# Designing a nanobody against a Cro/Cl family transcriptional regulator

The target is a Cro/Cl family transcriptional regulator from *Neisseria gonorrhoeae*.

Target sequence: MDYVTVAAAWAREKLGGNLNKIQVITARGDSMEPTIENGDVMFVDTAVEAFDGDGLYLLWYIDGLKAKRLQSTVGGGLMIISDNSSYRTETVRGEDLNAVRIIGRIRGAWRLSQF

Starting nanobody, numbered sequentially: QVKLQESGGGLVQPGGSLRLSCASSVPLSDFITLGWYRQAPGKQRELVAGIISYDIQPYADSVKGRFTISRDDAKNTVFLQMNSLTTEDTAVYYCNAGPDADASGGHYWGQGTQVTVSS

Predicted complex (target, then binder):
């Protein structure tokens, strides 16, 4: 069991007020480069279980867990965006919205730079 | 060469119970995600239940309160306890495990176990 210890005032400023619902998950892969890079430590607000505005979310797809940018559309659908332009944007609407489960909103990430 | 092997499927009457098992050839701690998926004839494969790290356990709305996912790290086994089964639960159930939070690749699937709920 591993932990990251931070000052509470800093955590509230950067991550919001409900720290007991913040989960720490290491990012793997490249679909959100350069915004989130492989090995970044993501801070995920799991109190958010539904779309609550454009931003970065942790999603559970058919084949696992993915970090994506979500954006609403004028027509009532949801764009699922990879910040890495090598990946295609998907748009889901209607019953297809049930194919994606929101695990939480990504509030921030830490990146360890190696020298 | 990670291998996942499901067992415990079968024929059961409505209202009955089954417990599915998924044995892993490597420690479960090698994975960030563990999950059970199902695919009914003519339908897309859907997430039934998952474990993300240790603290996050999403369930499909249709199974919430009836199904329970669990893990036994000493046995390298993931379980799905299925209670109060209905005919809509009839499907092939697949175990899935992944080492990362961006499933661009590297996920592992079992071959599936059939669950049939009929009177």
């Amino acid at each position: 069991m591993d932990y990251v210890t931070v000052a509470a005032a800093w955590a509230r400023e950067k991550l919001g007020g409900n720290l007991n619902k913040i989960q720490v998950i290491t990012a793997r892969g490249d679909s959100m480069e350069p915004t989130i890079e492989n090995g970044d430590v993501m801070f995920v607000d799991t109190a958010v279980e539904a779309f609550d505005g454009d931003g970065l979310y942790l999603l559970w797809y058919i084949d696992g867990l993915k970090a994506k940018r979500l954006q609403s559309t004028v027509g009532g659908g949801l764009m699922i965006i990879s910040d890495n332009s090598s990946y295609r944007t998907e748009t889901v609407r209607g019953e297809d919205l049930n194919a994606v489960r929101i695990i939480g909103r990504i509030r921030g990430a830490w990146r360890l730079s190696q020298f | 060469q990670v291998k996942l092997q499901e067992s415990g499927g079968g024929l059961v009457q409505p209202g009955g119970s089954l417990r599915l098992s998924c044995a892993s050839s490597v420690p479960l701690s090698d994975f960030i995600t563990l999950g059970w998926y199902r695919q009914a004839p003519g339908k897309q494969r859907e997430l039934v239940a998952g474990i993300i790290s240790y603290d996050i356990q999403p369930y499909a709305d249709s199974v919430k309160g009836r199904f329970t996912i669990s893990r036994d790290d000493a046995k390298n086994t993931v379980f799905l306890q299925m209670n109060s089964l209905t005919t809509e639960d009839t499907a092939v159930y697949y175990c899935n495990a992944g080492p990362d939070a961006d499933a661009s690749g590297g996920h592992y699937w079992g071959q599936g176990t059939q669950v049939t709920v009929s009177s």

All structures and binding outcomes here are computed predictions, not measurements.

## 1. I52→V and D55→V

In the nanobody's CDR2, I52 packs against target W60, L65 and I103, while D55 grazes target Q23. What do two valines do?

Predicted affinity holds level, so the starting design remains the baseline. V52 loses I103 and V55 settles against Q23, changes that may offset each other.

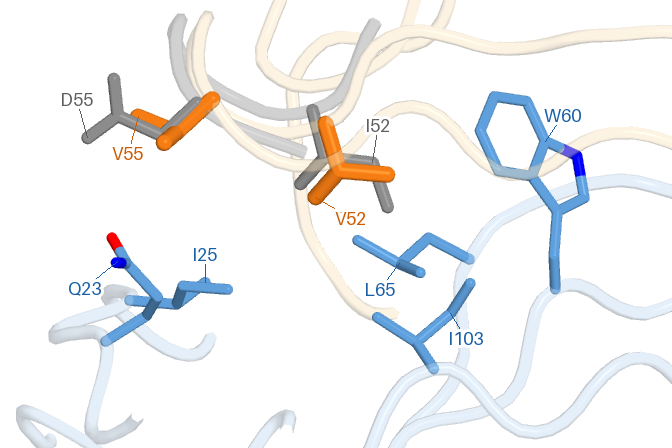
I52→V and D55→V near target Q23, W60, L65 and I103, with old side chains gray, new ones orange and target residues blue. Dashes in these pictures mark polar contacts in a single prediction; the text counts only contacts that most of the models share.

## 2. D100→A

D100 in CDR3 rests against target R28. Does removing its charge matter?

The edit is computed to be neutral and is dropped. Alanine still touches R28, suggesting that this contact needs no acid here.

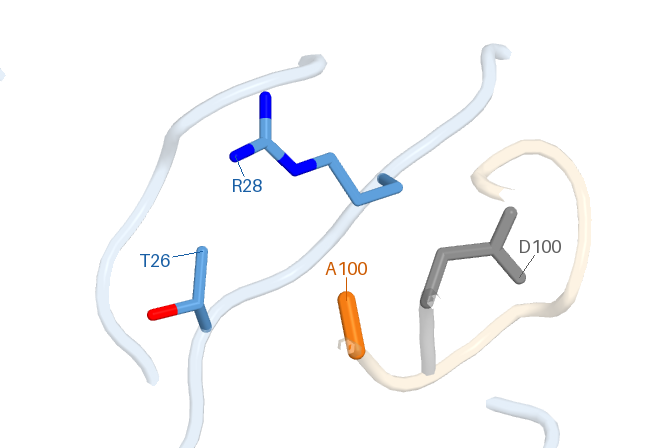
D100→A beside target T26 and R28.

## 3. A103→N

A103 in CDR3 packs on target D63. How does a polar amide fare?

Predicted binding is essentially unchanged, and the baseline stays. N103 only brushes target D63 and K66.

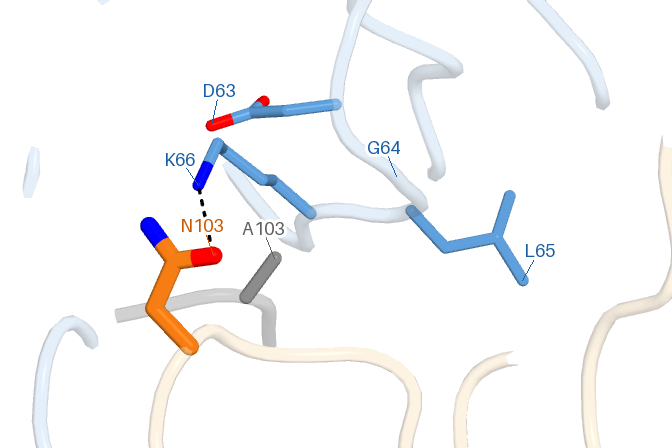
A103→N beside target D63, G64, L65 and K66.

## 4. I56→P, Y59→F, N96→F and P99→L

In CDR2, I56 packs on target Q23, T46 and I103, and Y59's backbone hydrogen-bonds to target R101. In CDR3, N96 lacks a steady contact and P99 skims target R28. What is the net effect?

Predicted affinity scarcely moves, so none is kept. F96 gains target W60, D63 and G64, perhaps compensating for P56 losing touch. F59 retains the backbone bond.

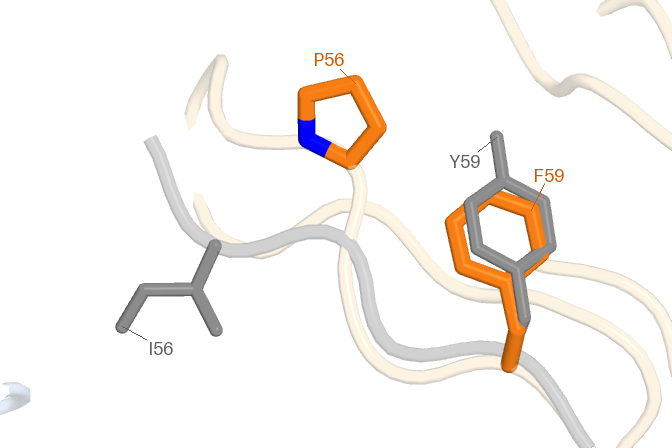
I56→P and Y59→F, with the old binder overlaid on the new pose.

## 5. I51→L and A103→R

I51 in CDR2 grazes target W60, and A103 meets target D63. Does an isomer plus a positive charge help?

The pair is computed to make little difference and is set aside. R103 forms no salt bridge with D63 and merely brushes target Y87.

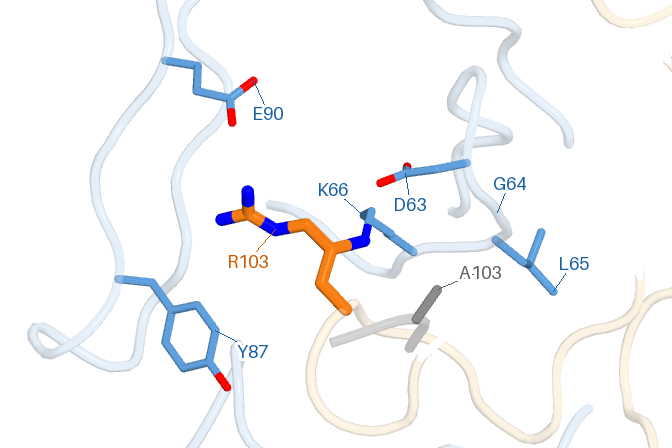
A103→R with target D63, K66, Y87 and E90.

## 6. I51→L and D55→N

I51 and D55 lie at the fringes of target W60 and Q23, respectively. What follows from these conservative edits?

The baseline stands, with predicted stability about equal. N55 packs on Q23, but as in variant 1, closer contact there brings no evident gain.

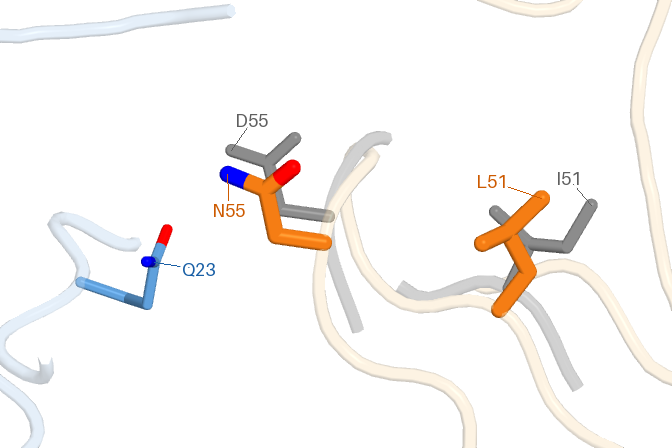
D55→N and I51→L, with target Q23.

## 7. S53→F

S53 in CDR2 has no lasting contact with the target. What happens with an aromatic ring here?

The edit is predicted to strengthen binding, and this variant becomes the baseline. F53 packs against target Q23, I25, T46, L58 and I103. The ring probably covers a largely hydrophobic patch that serine could not reach.

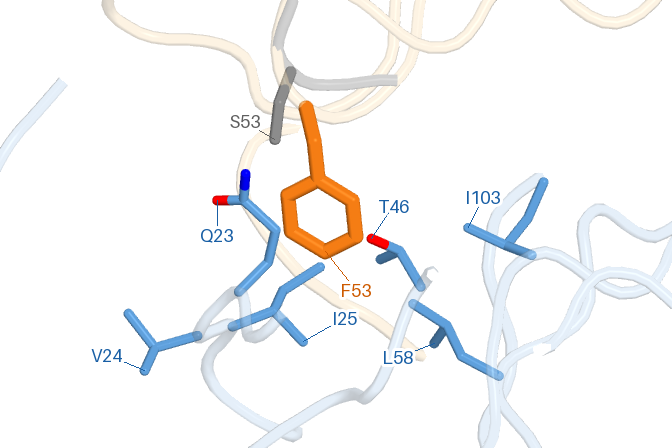
S53→F among target Q23, I25, T46, L58 and I103, with the old binder overlaid on the new pose.

## 8. G50→V, Y54→Q, Y59→R and A101→V

In CDR2, G50, Y54 and Y59 lightly touch target W60, M1 and R101, respectively. A101 in CDR3 packs on target I25 and L65 and makes backbone hydrogen bonds with T26 and R28. How does the combination fare?

Predicted affinity rises, and all four edits carry forward. V50 packs on W60, while V101 trades the backbone bonds for packing on target I25, M42, L58, L65 and K66. Q54 and R59 make no steady contact. Added hydrophobic burial is a plausible cause, though no edit is isolated.

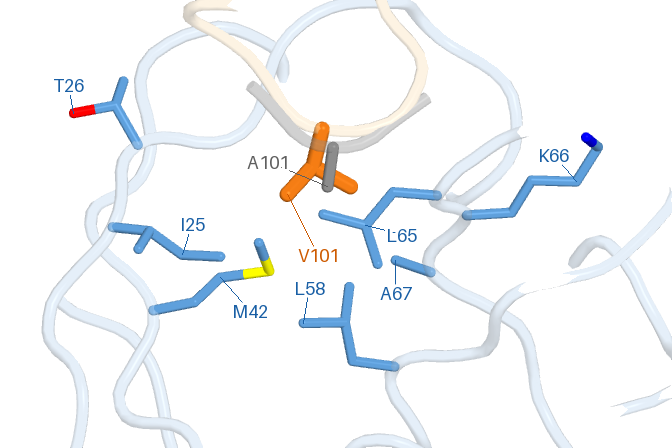
A101→V among target I25, M42, L58, L65 and K66.

## 9. P58→V and V101→I

P58 in CDR2 lies against target W60 and R101, and V101 occupies the hydrophobic patch around target L58. What do these nonpolar edits do?

They are predicted to stabilize the complex and join the baseline. V58 keeps proline's partners, I101 packs on target A27 and L65, and nanobody Q57 gains a backbone hydrogen bond to target R101. Replacing proline may let the backbone adjust, but either edit could be responsible.

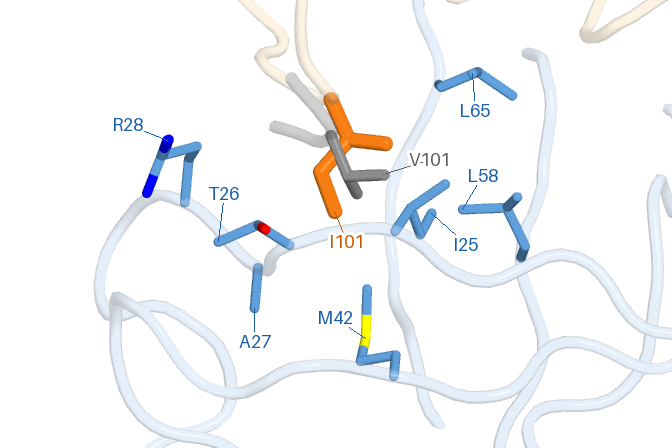
V101→I near target I25, A27, M42, L58 and L65.

## 10. I32→L and Q57→I

I32 in CDR1 packs on target I25, and Q57 in CDR2 bonds to target R101 through its backbone. Does changing these side chains matter?

The pair is computed to be favorable and enters the baseline. L32 packs on target L65 instead, while I57 preserves the backbone bond. These contacts do not clearly explain the gain.

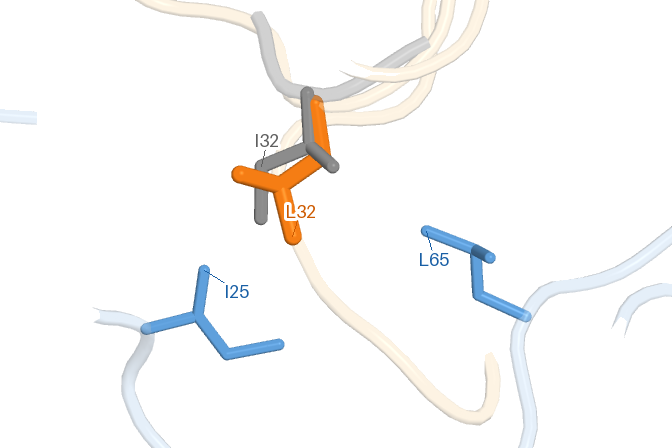
I32→L beside target I25 and L65.

## 11. D30→Y, V50→W, I56→Y and D100→Y

D30 in CDR1 has no steady partner. V50 packs on target W60, I56 on target T46 and I103, and D100 now forms a salt bridge with target R28. What do four aromatics do?

Predicted affinity falls sharply, and the variant is rejected. No reliable binding pose emerges. Crowding at 50 or 56 is conceivable, but the cause cannot be assigned.

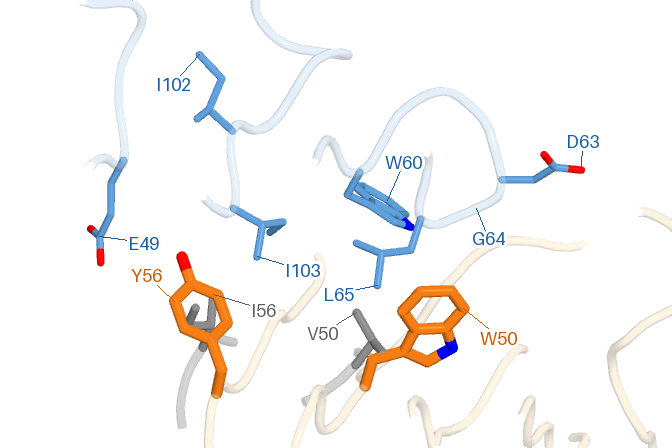
I56→Y and V50→W, with target W60, L65 and I103.

## 12. F53→A and I101→V

F53 covers the patch around target I25 and I103, and I101 touches target A27 and L65. What comes of trimming both?

The edits are predicted to weaken binding greatly and are discarded. A53 retains only I25, and the bond from nanobody I57 to target R101 disappears. Since V101 served in an earlier baseline, losing the ring is the likelier cause.

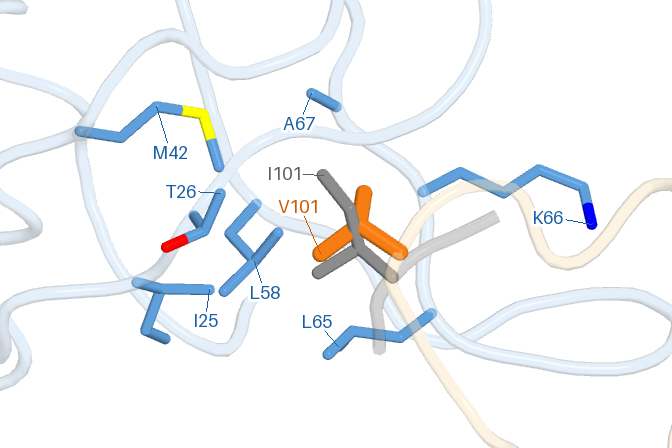
I101→V near target I25, L58, L65 and K66.

## 13. T33→D and S104→R

T33 in CDR1 packs on target W60 and L65, while S104 in CDR3 skims target R28 and G29. How are two new charges received?

Predicted binding stays about the same, as does the baseline. D33 keeps W60 but loses L65, and R104 only grazes target G29 and D30.

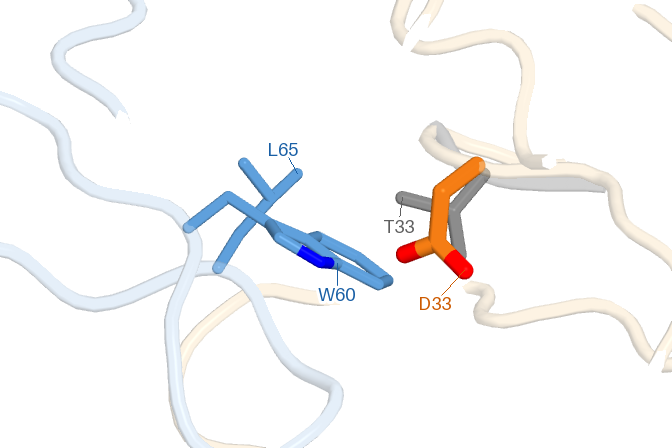
T33→D beside target W60 and L65.

## 14. V50→G, I52→V, D55→T and G106→N

V50 and I52 both pack on target W60, with I52 also reaching L65 and I103. Neither D55 nor CDR3's G106 has a steady contact. What does this set do?

It is predicted to destabilize the complex severely and is not kept. V52 keeps its partners, but G50 hardly reaches W60. Nanobody I56 loses target I103, and I57 loses its bond to target R101. Thinner packing on W60 may loosen CDR2.

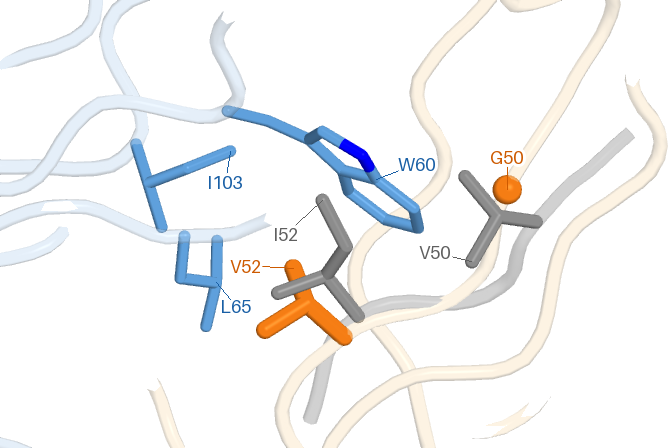
I52→V and V50→G near target W60, L65 and I103.

## 15. D30→N, V50→G, I52→V and A103→S

D30 and A103 currently lack steady contacts, while V50 and I52 lie against target W60. Where does this combination land?

It is computed to be unfavorable, though less so than variant 14, and the baseline holds. The same CDR2 contacts slip. Because I52→V was tolerated in variant 1, suspicion falls on V50→G, without proof.

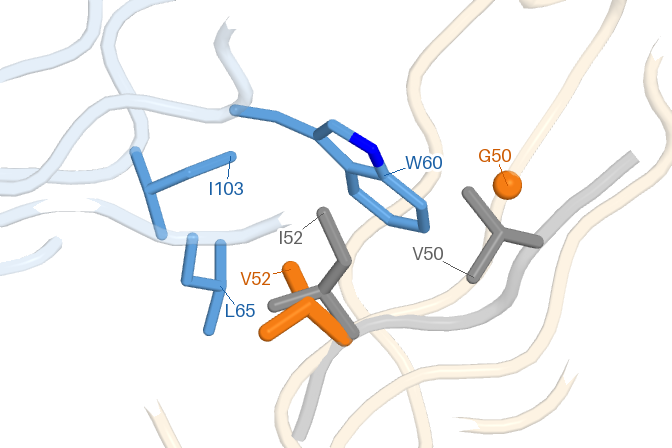
I52→V and V50→G beside target W60, L65 and I103.

## 16. S29→P

S29 in CDR1 makes no consistent contact. Does a rigid proline change anything?

Predicted affinity is about level, and the edit is left out. P29 just brushes target M1, suggesting a peripheral position.

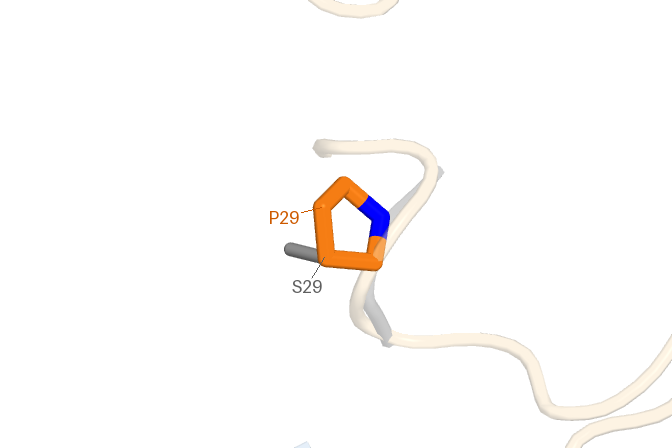
S29→P, with no target residue close enough to draw.

## 17. F53→L and D100→M

F53 packs on target Q23, I25, T46, L58 and I103, and D100 pairs with target R28. Can aliphatic side chains stand in?

Predicted affinity falls, so the baseline is retained. L53 reaches only I25 and I103, and M100 touches R28 without a salt bridge. Either loss could matter, although poorer coverage at 53 would agree with variants 7 and 12.

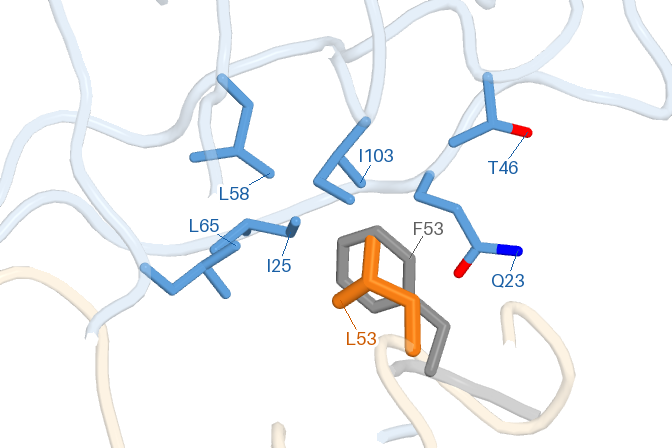
F53→L among target Q23, I25, T46, L58 and I103.

## What this target wants

The best design is variant 10, predicted to bind far more strongly than the start. It carries I32→L, G50→V, S53→F, Y54→Q, Q57→I, P58→V, Y59→R and A101→I.

Final sequence: QVKLQESGGGLVQPGGSLRLSCASSVPLSDFLTLGWYRQAPGKQRELVAVIIFQDIIVRADSVKGRFTISRDDAKNTVFLQMNSLTTEDTAVYYCNAGPDIDASGGHYWGQGTQVTVSS

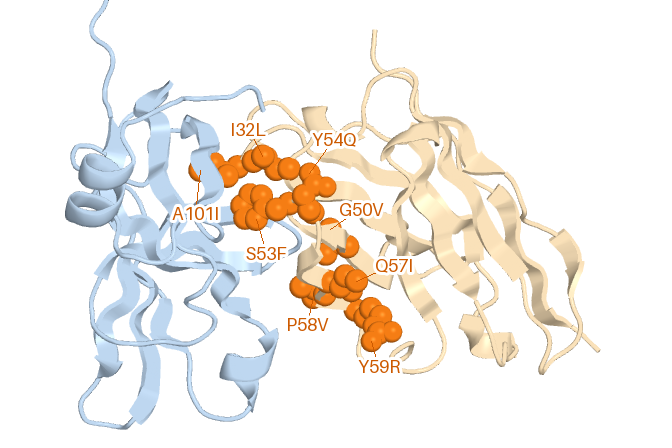
The final complex, with the target pale blue, the binder pale orange and changed side chains as orange spheres.

The predictions favor hydrophobic packing led by CDR2. The clearest preference is phenylalanine at nanobody position 53, against target I25, L58 and I103. Medium-sized nonpolar side chains suit the surface around target W60 and L65: V50, I52 and V58, with L32 and I101 from the other loops. Most of these arrived alongside other edits, so their individual worth is less certain.

Polar support comes from the nanobody's backbone, at 57 to target R101 and at 102 to target L65. Nanobody D100 forms a salt bridge with target R28, though its value is unproven. Edits at 29, 51 and 104, and most at 55 and 103, offer little predicted benefit.

The predictions argue against shrinking F53, stripping the side chains at 50 and 52 together, or introducing several bulky aromatics at once.